Biochemist: The target is a non-specific serine/threonine protein kinase from Geodia barretti: MSASSCTVGLPQMKDYVLTESLGTGTYATVYKAVHKGKQKGVVAVKCIKRSRLTVSSMENLLTEIKVMKQLQHEHIVQLSEFEWDTNYIFLIMEYCSGGDLSNFIRSRNTLAEVEAKYFLQQLACALQFLRSKGIAHMDLKPQNLLLHVTASRKYILKVGGTNIACQPTGFWHSAFIFSNCCAGSL

The starting minibinder is: MILIQILKLLFDLLKNESPETARRIMKDFFKDYPGISEEIFEEIFKRFANGDSEQDVVLYLRSELDKNQ

Here is the predicted structure of the unmutated complex.
Amino acid sequence: MSASSCTVGLPQMKDYVLTESLGTGTYATVYKAVHKGKQKGVVAVKCIKRSRLTVSSMENLLTEIKVMKQLQHEHIVQLSEFEWDTNYIFLIMEYCSGGDLSNFIRSRNTLAEVEAKYFLQQLACALQFLRSKGIAHMDLKPQNLLLHVTASRKYILKVGGTNIACQPTGFWHSAFIFSNCCAGSL
Amino acid sequence: MILIQILKLLFDLLKNESPETARRIMKDFFKDYPGISEEIFEEIFKRFANGDSEQDVVLYLRSELDKNQ
Repeated sequence: MSASSCTVGLPQMKDYVLTESLGTGTYATVYKAVHKGKQKGVVAVKCIKRSRLTVSSMENLLTEIKVMKQLQHEHIVQLSEFEWDTNYIFLIMEYCSGGDLSNFIRSRNTLAEVEAKYFLQQLACALQFLRSKGIAHMDLKPQNLLLHVTASRKYILKVGGTNIACQPTGFWHSAFIFSNCCAGSL
Repeated sequence: MILIQILKLLFDLLKNESPETARRIMKDFFKDYPGISEEIFEEIFKRFANGDSEQDVVLYLRSELDKNQ
């Protein structure tokens, strides 16, 4: 039963094997993937169907690539590479083994105040960095806040998601958008 | 070079778009891009619109970036 749906129809990549789905949106599916030639090459791959691209979504995708390739920060999901074929565009990204913050909170039923402050401080660092680069992140919700689990079992918050806007006149605008879902009352 | 890879993607995505749409998207993408002046952008677009090969446009861009280093 499960074998009939696990690998059939998965996009084929030169250097990566797509394994499990990590999430699905309207225009893209994110997969866990393993590098074919590397022992520890676990990544996340955002697979965008080119047949689903509009002019507007193409512009958003190009903005995502432009912005995310320039960013290196401990609290921002790293875009390391991108590839494409006739059917797909692939964004190869840092894999965050702890899933998203929404699921973390749900699995614990509550979030202790100490933990909430810990994650808020990390988010603030990421947003301060983005502001210093003139970048607005428009989709700050727990589903776009990912967790990487270190070997020492610490949770490191990573800002994922891609609703990023750049100012067209040579000035970068940054806007802090913070939902109450991440603050205090978790 | 990441800029070269991006240029290749732009060419592939925009090859079937109208010249007006392609120009708008490329101009918006290269606006404020380090090392890409308005003059360099206009030449990139001109070569794209004339159907120049991706490789020839890449060579042009690489030459211009080396001059500005």

Structural biologist: Every structure and outcome here is a computational prediction, not a measurement.

Biochemist: In the binder, L14 grazes target M58, and D28 sits near the like-charged target E59. How does L14->W/D28->Q affect the bound state?

Structural biologist: It is predicted to be strongly destabilised. W14 finds no lasting contact, and Q28 only brushes target T63 and K66. Any relief of charge repulsion is apparently outweighed.

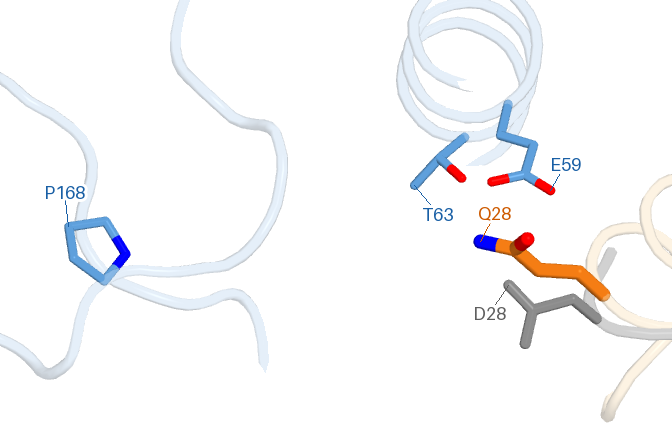
D28->Q near target E59, T63 and P168, with the old side chain gray, the new one orange and target residues blue. Throughout, dashed lines are the polar contacts of just the one model drawn; the text goes by what most predictions agree on, which may be fewer bonds.

Biochemist: Before I order L14->W/K31->E, does it hurt binding? K31's backbone hydrogen-bonds to target K66.

Structural biologist: Yes, predicted binding suffers badly. W14 now rests against target V55 and M58, while E31 loses contact. Both variants share the bulky tryptophan, making it the suspect, though neither isolates it.

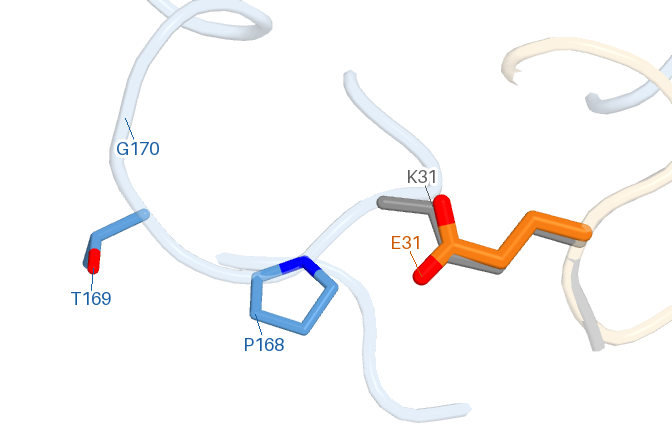
K31->E beside target P168, T169 and G170.

Biochemist: Q5 lies against target F82 and W84 and hydrogen-bonds to F82's backbone; I6 also touches F82. Does Q5->K/I6->E retain, exceed or fall short of the parent sequence's binding?

Structural biologist: It exceeds it in the prediction and becomes the parent sequence. K5 keeps those contacts and adds a salt bridge to target E81, while E6 still touches F82. Lysine plausibly suits this spot because its long stem covers aromatic rings while its tip reaches the acid, but the credit belongs to the pair.

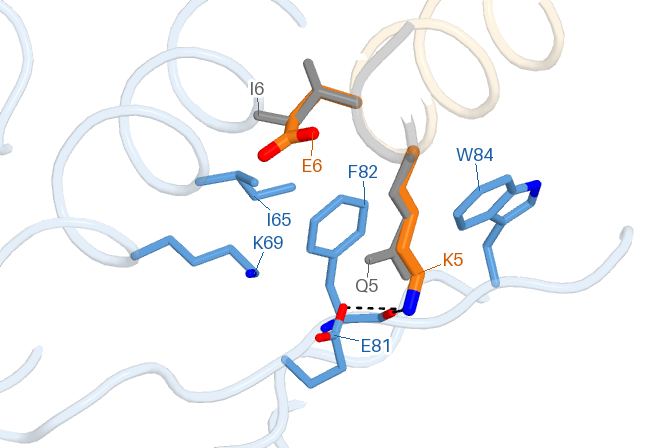
Q5->K/I6->E among target I65, K69, E81, F82 and W84.

Biochemist: D12 forms a salt bridge with target R50, and F29 lies against target L62 and K66. What does D12->S/F29->Y do to the complex?

Structural biologist: The modelled complex is stabilised, so this is the new parent sequence. S12 trades the salt bridge for a hydrogen bond and keeps its backbone bond to R50. Y29 preserves the ring's contacts, and binder E6 now reaches target K69. A small polar group may fit better beside R50, though either substitution could be responsible.

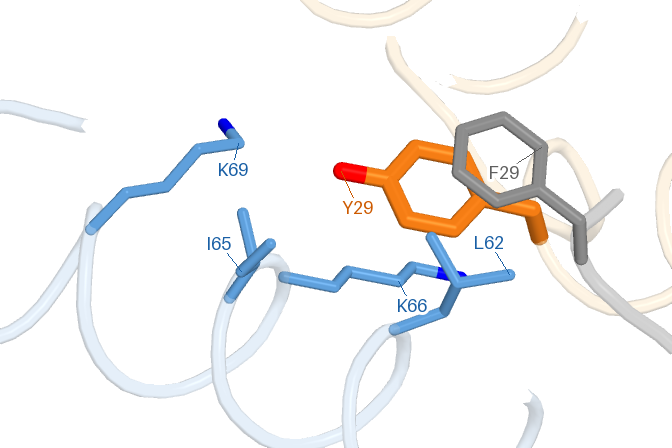
F29->Y with target L62, I65, K66 and K69.

Biochemist: Neither G35, in a loop, nor A49, in the third helix, steadily touches the target. Would G35->Q/A49->V cost any affinity?

Structural biologist: No, it is predicted to be essentially neutral, and the parent sequence stays. Both remain off the interface, which probably explains it, although nearby loop contacts rearrange.

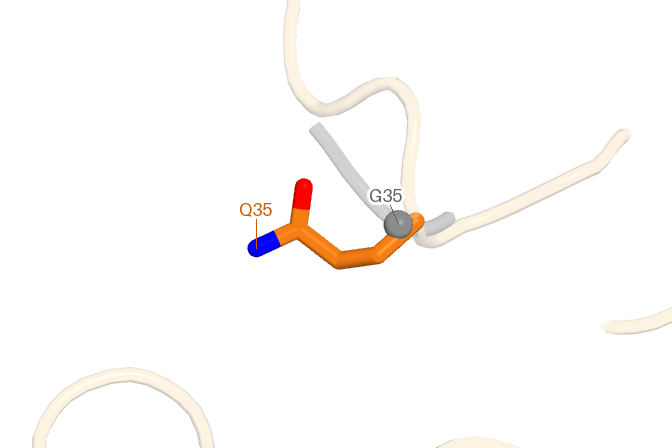
G35->Q, with no target residue close enough to draw.

Biochemist: K8 leans on target W84, and L10 on target L62. How does K8->R/L10->I compare with the parent sequence?

Structural biologist: It retains the predicted binding but is not carried forward. Each residue keeps its partner, presumably because a long cation and an aliphatic side chain are replaced in kind.

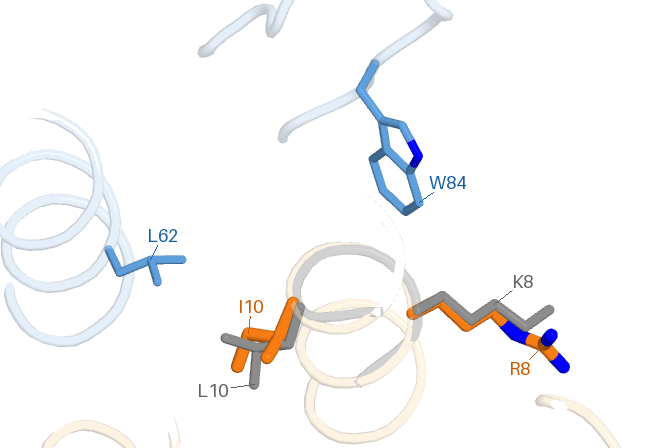
K8->R/L10->I beside target W84 and L62.

Biochemist: L13 nestles among target M58, L62 and I89, and R24 pairs with target E59. What is the impact of L13->Y/R24->N?

Structural biologist: The bound state is predicted to be greatly destabilised, with no reliable placement of the binder. Tyrosine may be too large and polar for that hydrophobic patch, and asparagine cannot form the salt bridge.

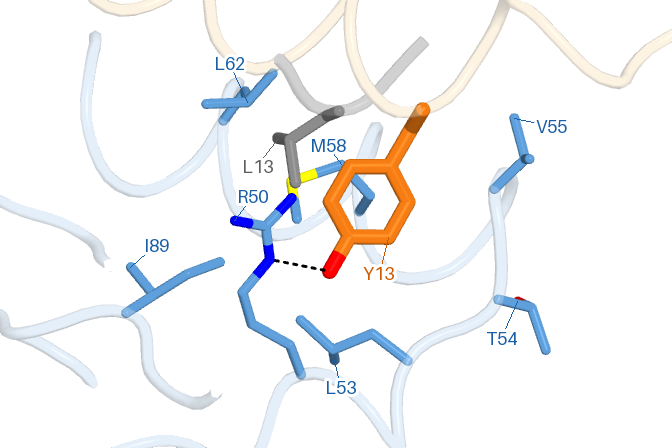
L13->Y amid target residues including M58, L62 and I89.

Biochemist: Does L10->F/K31->A hurt? L10 touches target L62, and K31's backbone bonds to target K66.

Structural biologist: Yes, computed binding suffers. Both contacts survive, but binder L13 loses touch with L62. The larger ring may nudge it away, though alanine's contribution cannot be separated.

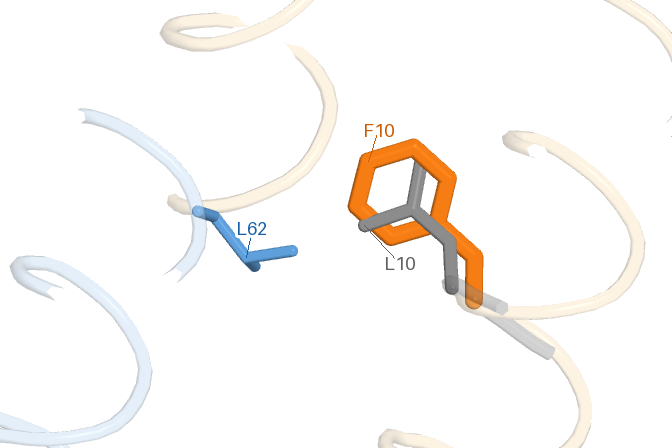
L10->F next to target L62.

Biochemist: L14 skims target M58, and E17 skims target V55 and M58. Does L14->E/E17->S match the parent sequence?

Structural biologist: It falls far short in the prediction, with no trustworthy binding arrangement. Such light contacts hardly explain that. Every replacement of L14 so far accompanies a large loss, so it may support the binder's own fold.

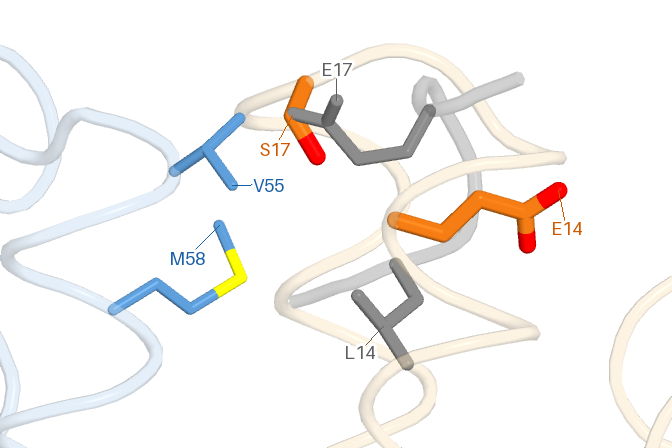
L14->E/E17->S near target V55 and M58.

Biochemist: T21 meets target V55, and K31 has its backbone bond to target K66. How does the complex respond to T21->V/K31->D?

Structural biologist: Its predicted stability is about the same, so the parent sequence stands. Similarly sized valine still meets V55, and D31 keeps the bond, which needs no particular side chain.

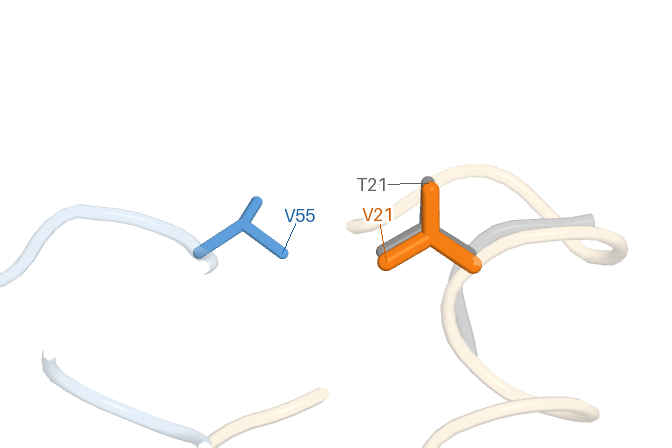
T21->V against target V55.

Biochemist: E6 touches target F82 and forms a salt bridge with target K69, while S12 hydrogen-bonds to target R50. Is E6->D/S12->D harmful?

Structural biologist: Yes, binding is expected to weaken. D6 keeps the salt bridge but loses its snug contact with K69 and F82, and binder I2 also leaves F82. D12 regains its bridge to R50. Charge pairing alone seems insufficient, and glutamate's extra length may matter.

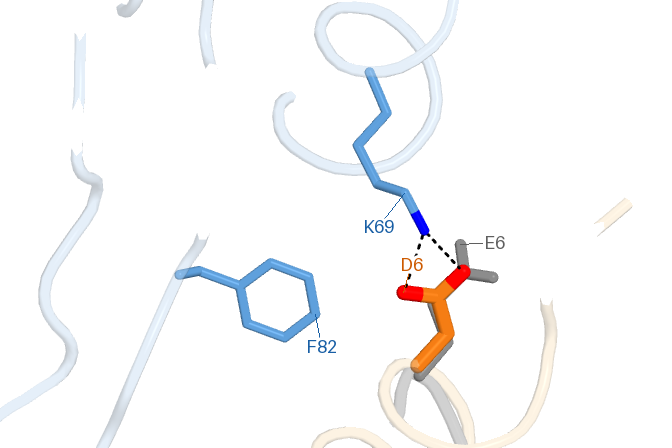
E6->D beside target K69 and F82.

Biochemist: With E6 against target K69 and F82, and K8 against target W84, where does E6->D/K8->W stand?

Structural biologist: Far below the parent sequence in predicted binding, and the binder cannot be placed with confidence. The shorter acid may again contribute, while tryptophan could crowd W84, where flexible lysine and arginine both fit.

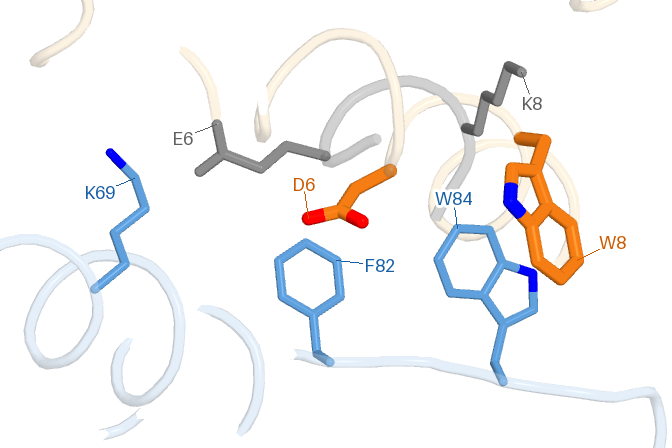
E6->D/K8->W laid onto the parent sequence's pose, with target K69, F82 and W84.

Biochemist: L9 sits against target F82 and W84, while E17 is marginal to target V55 and M58. What happens to the bound state with L9->Y/E17->R?

Structural biologist: It is predicted to be severely destabilised, leaving no dependable pose. I suspect tyrosine overfills leucine's hydrophobic site, though the charge reversal could also matter.

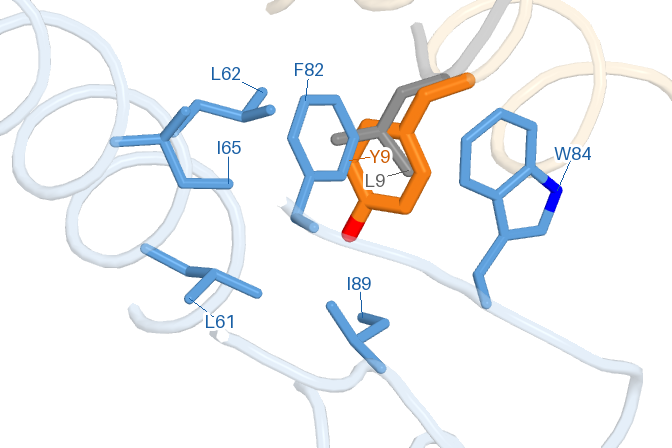
L9->Y among target L61, L62, I65, F82, W84 and I89.

Biochemist: Would L9->V/S12->N impair binding? L9 contacts those same target rings, and S12 bonds to target R50.

Structural biologist: Yes, heavily, according to the prediction, and no convincing complex emerges. Valine reaches less far and is poorer in helices, so position 9 may need leucine's shape. Asparagine might also sit awkwardly beside R50.

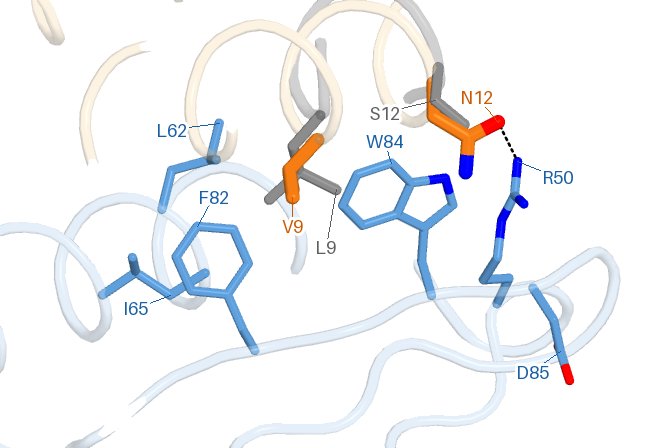
L9->V/S12->N near target R50, L62, I65, F82, W84 and D85.

Biochemist: E17 only brushes target V55 and M58, and D28 now grazes target K66. Does E17->V/D28->K keep pace with the parent sequence?

Structural biologist: It retains the computed binding, without replacing the parent sequence. V17 skims M58, and K28's backbone bonds to K66. Both positions look peripheral, which strengthens the suspicion that positions 9 and 14 drive the earlier losses involving 17 and 28.

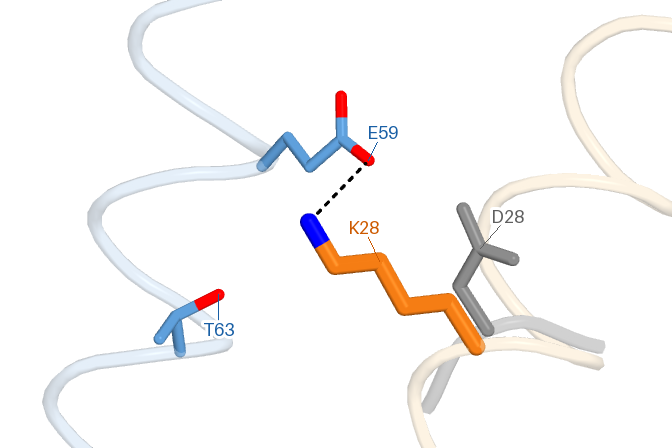
D28->K near target E59 and T63.

Biochemist: R24 pairs with target E59, and Y29 lies along target L62 and K66. How would you characterise R24->K/Y29->K?

Structural biologist: As strongly destabilising in the prediction, with the binder's position left uncertain. K24 keeps the charge but not arginine's hydrogen-bonding geometry. K29 removes the ring and puts a positive charge near K66, which seems the likelier problem.

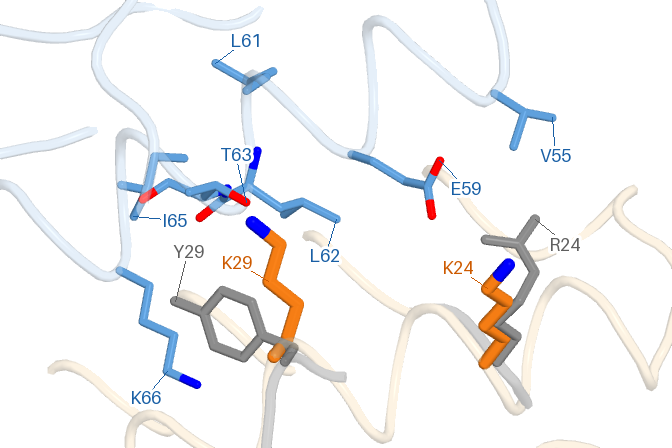
R24->K/Y29->K laid onto the parent sequence's pose, with target residues including E59, L62 and K66.

Biochemist: Which design is best overall, and what does this target want?

Structural biologist: The best predicted binder carries Q5->K/I6->E/D12->S/F29->Y: MILIKELKLLFSLLKNESPETARRIMKDYFKDYPGISEEIFEEIFKRFANGDSEQDVVLYLRSELDKNQ

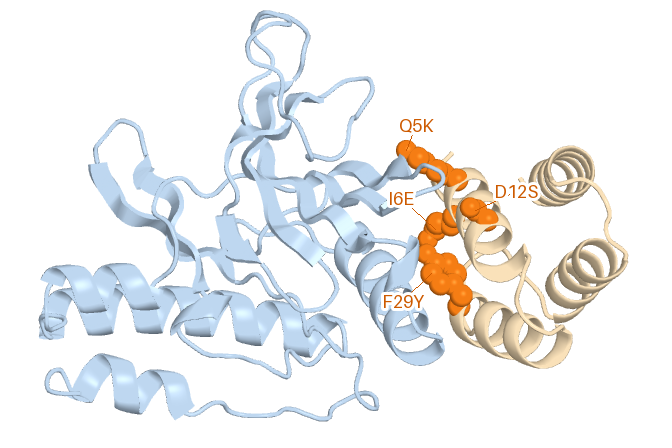
The final complex, with the target pale blue, the binder pale orange and side chains that differ from the start as orange spheres.

Structural biologist: The predictions favor a hydrophobic centre: binder L9 against target F82 and W84, L13 against target M58, L62 and I89, leucine or isoleucine at 10, and an aromatic ring at 29 along target L62 and K66.

Around it, they favor long charged side chains, with binder K5 reaching target E81, E6 reaching target K69, R24 reaching target E59, and lysine or arginine at 8 over target W84. Small, polar S12 suits target R50. Binder positions 17, 21, 28, 31, 35 and 49 tolerate at least some change.

The predictions argue against aromatic replacements at 8, 9, 10, 13 and 14, shorter side chains at 6 and 9, an acid at 14 and lysine at 29. Since every variant pairs its substitutions, these individual preferences remain inferences.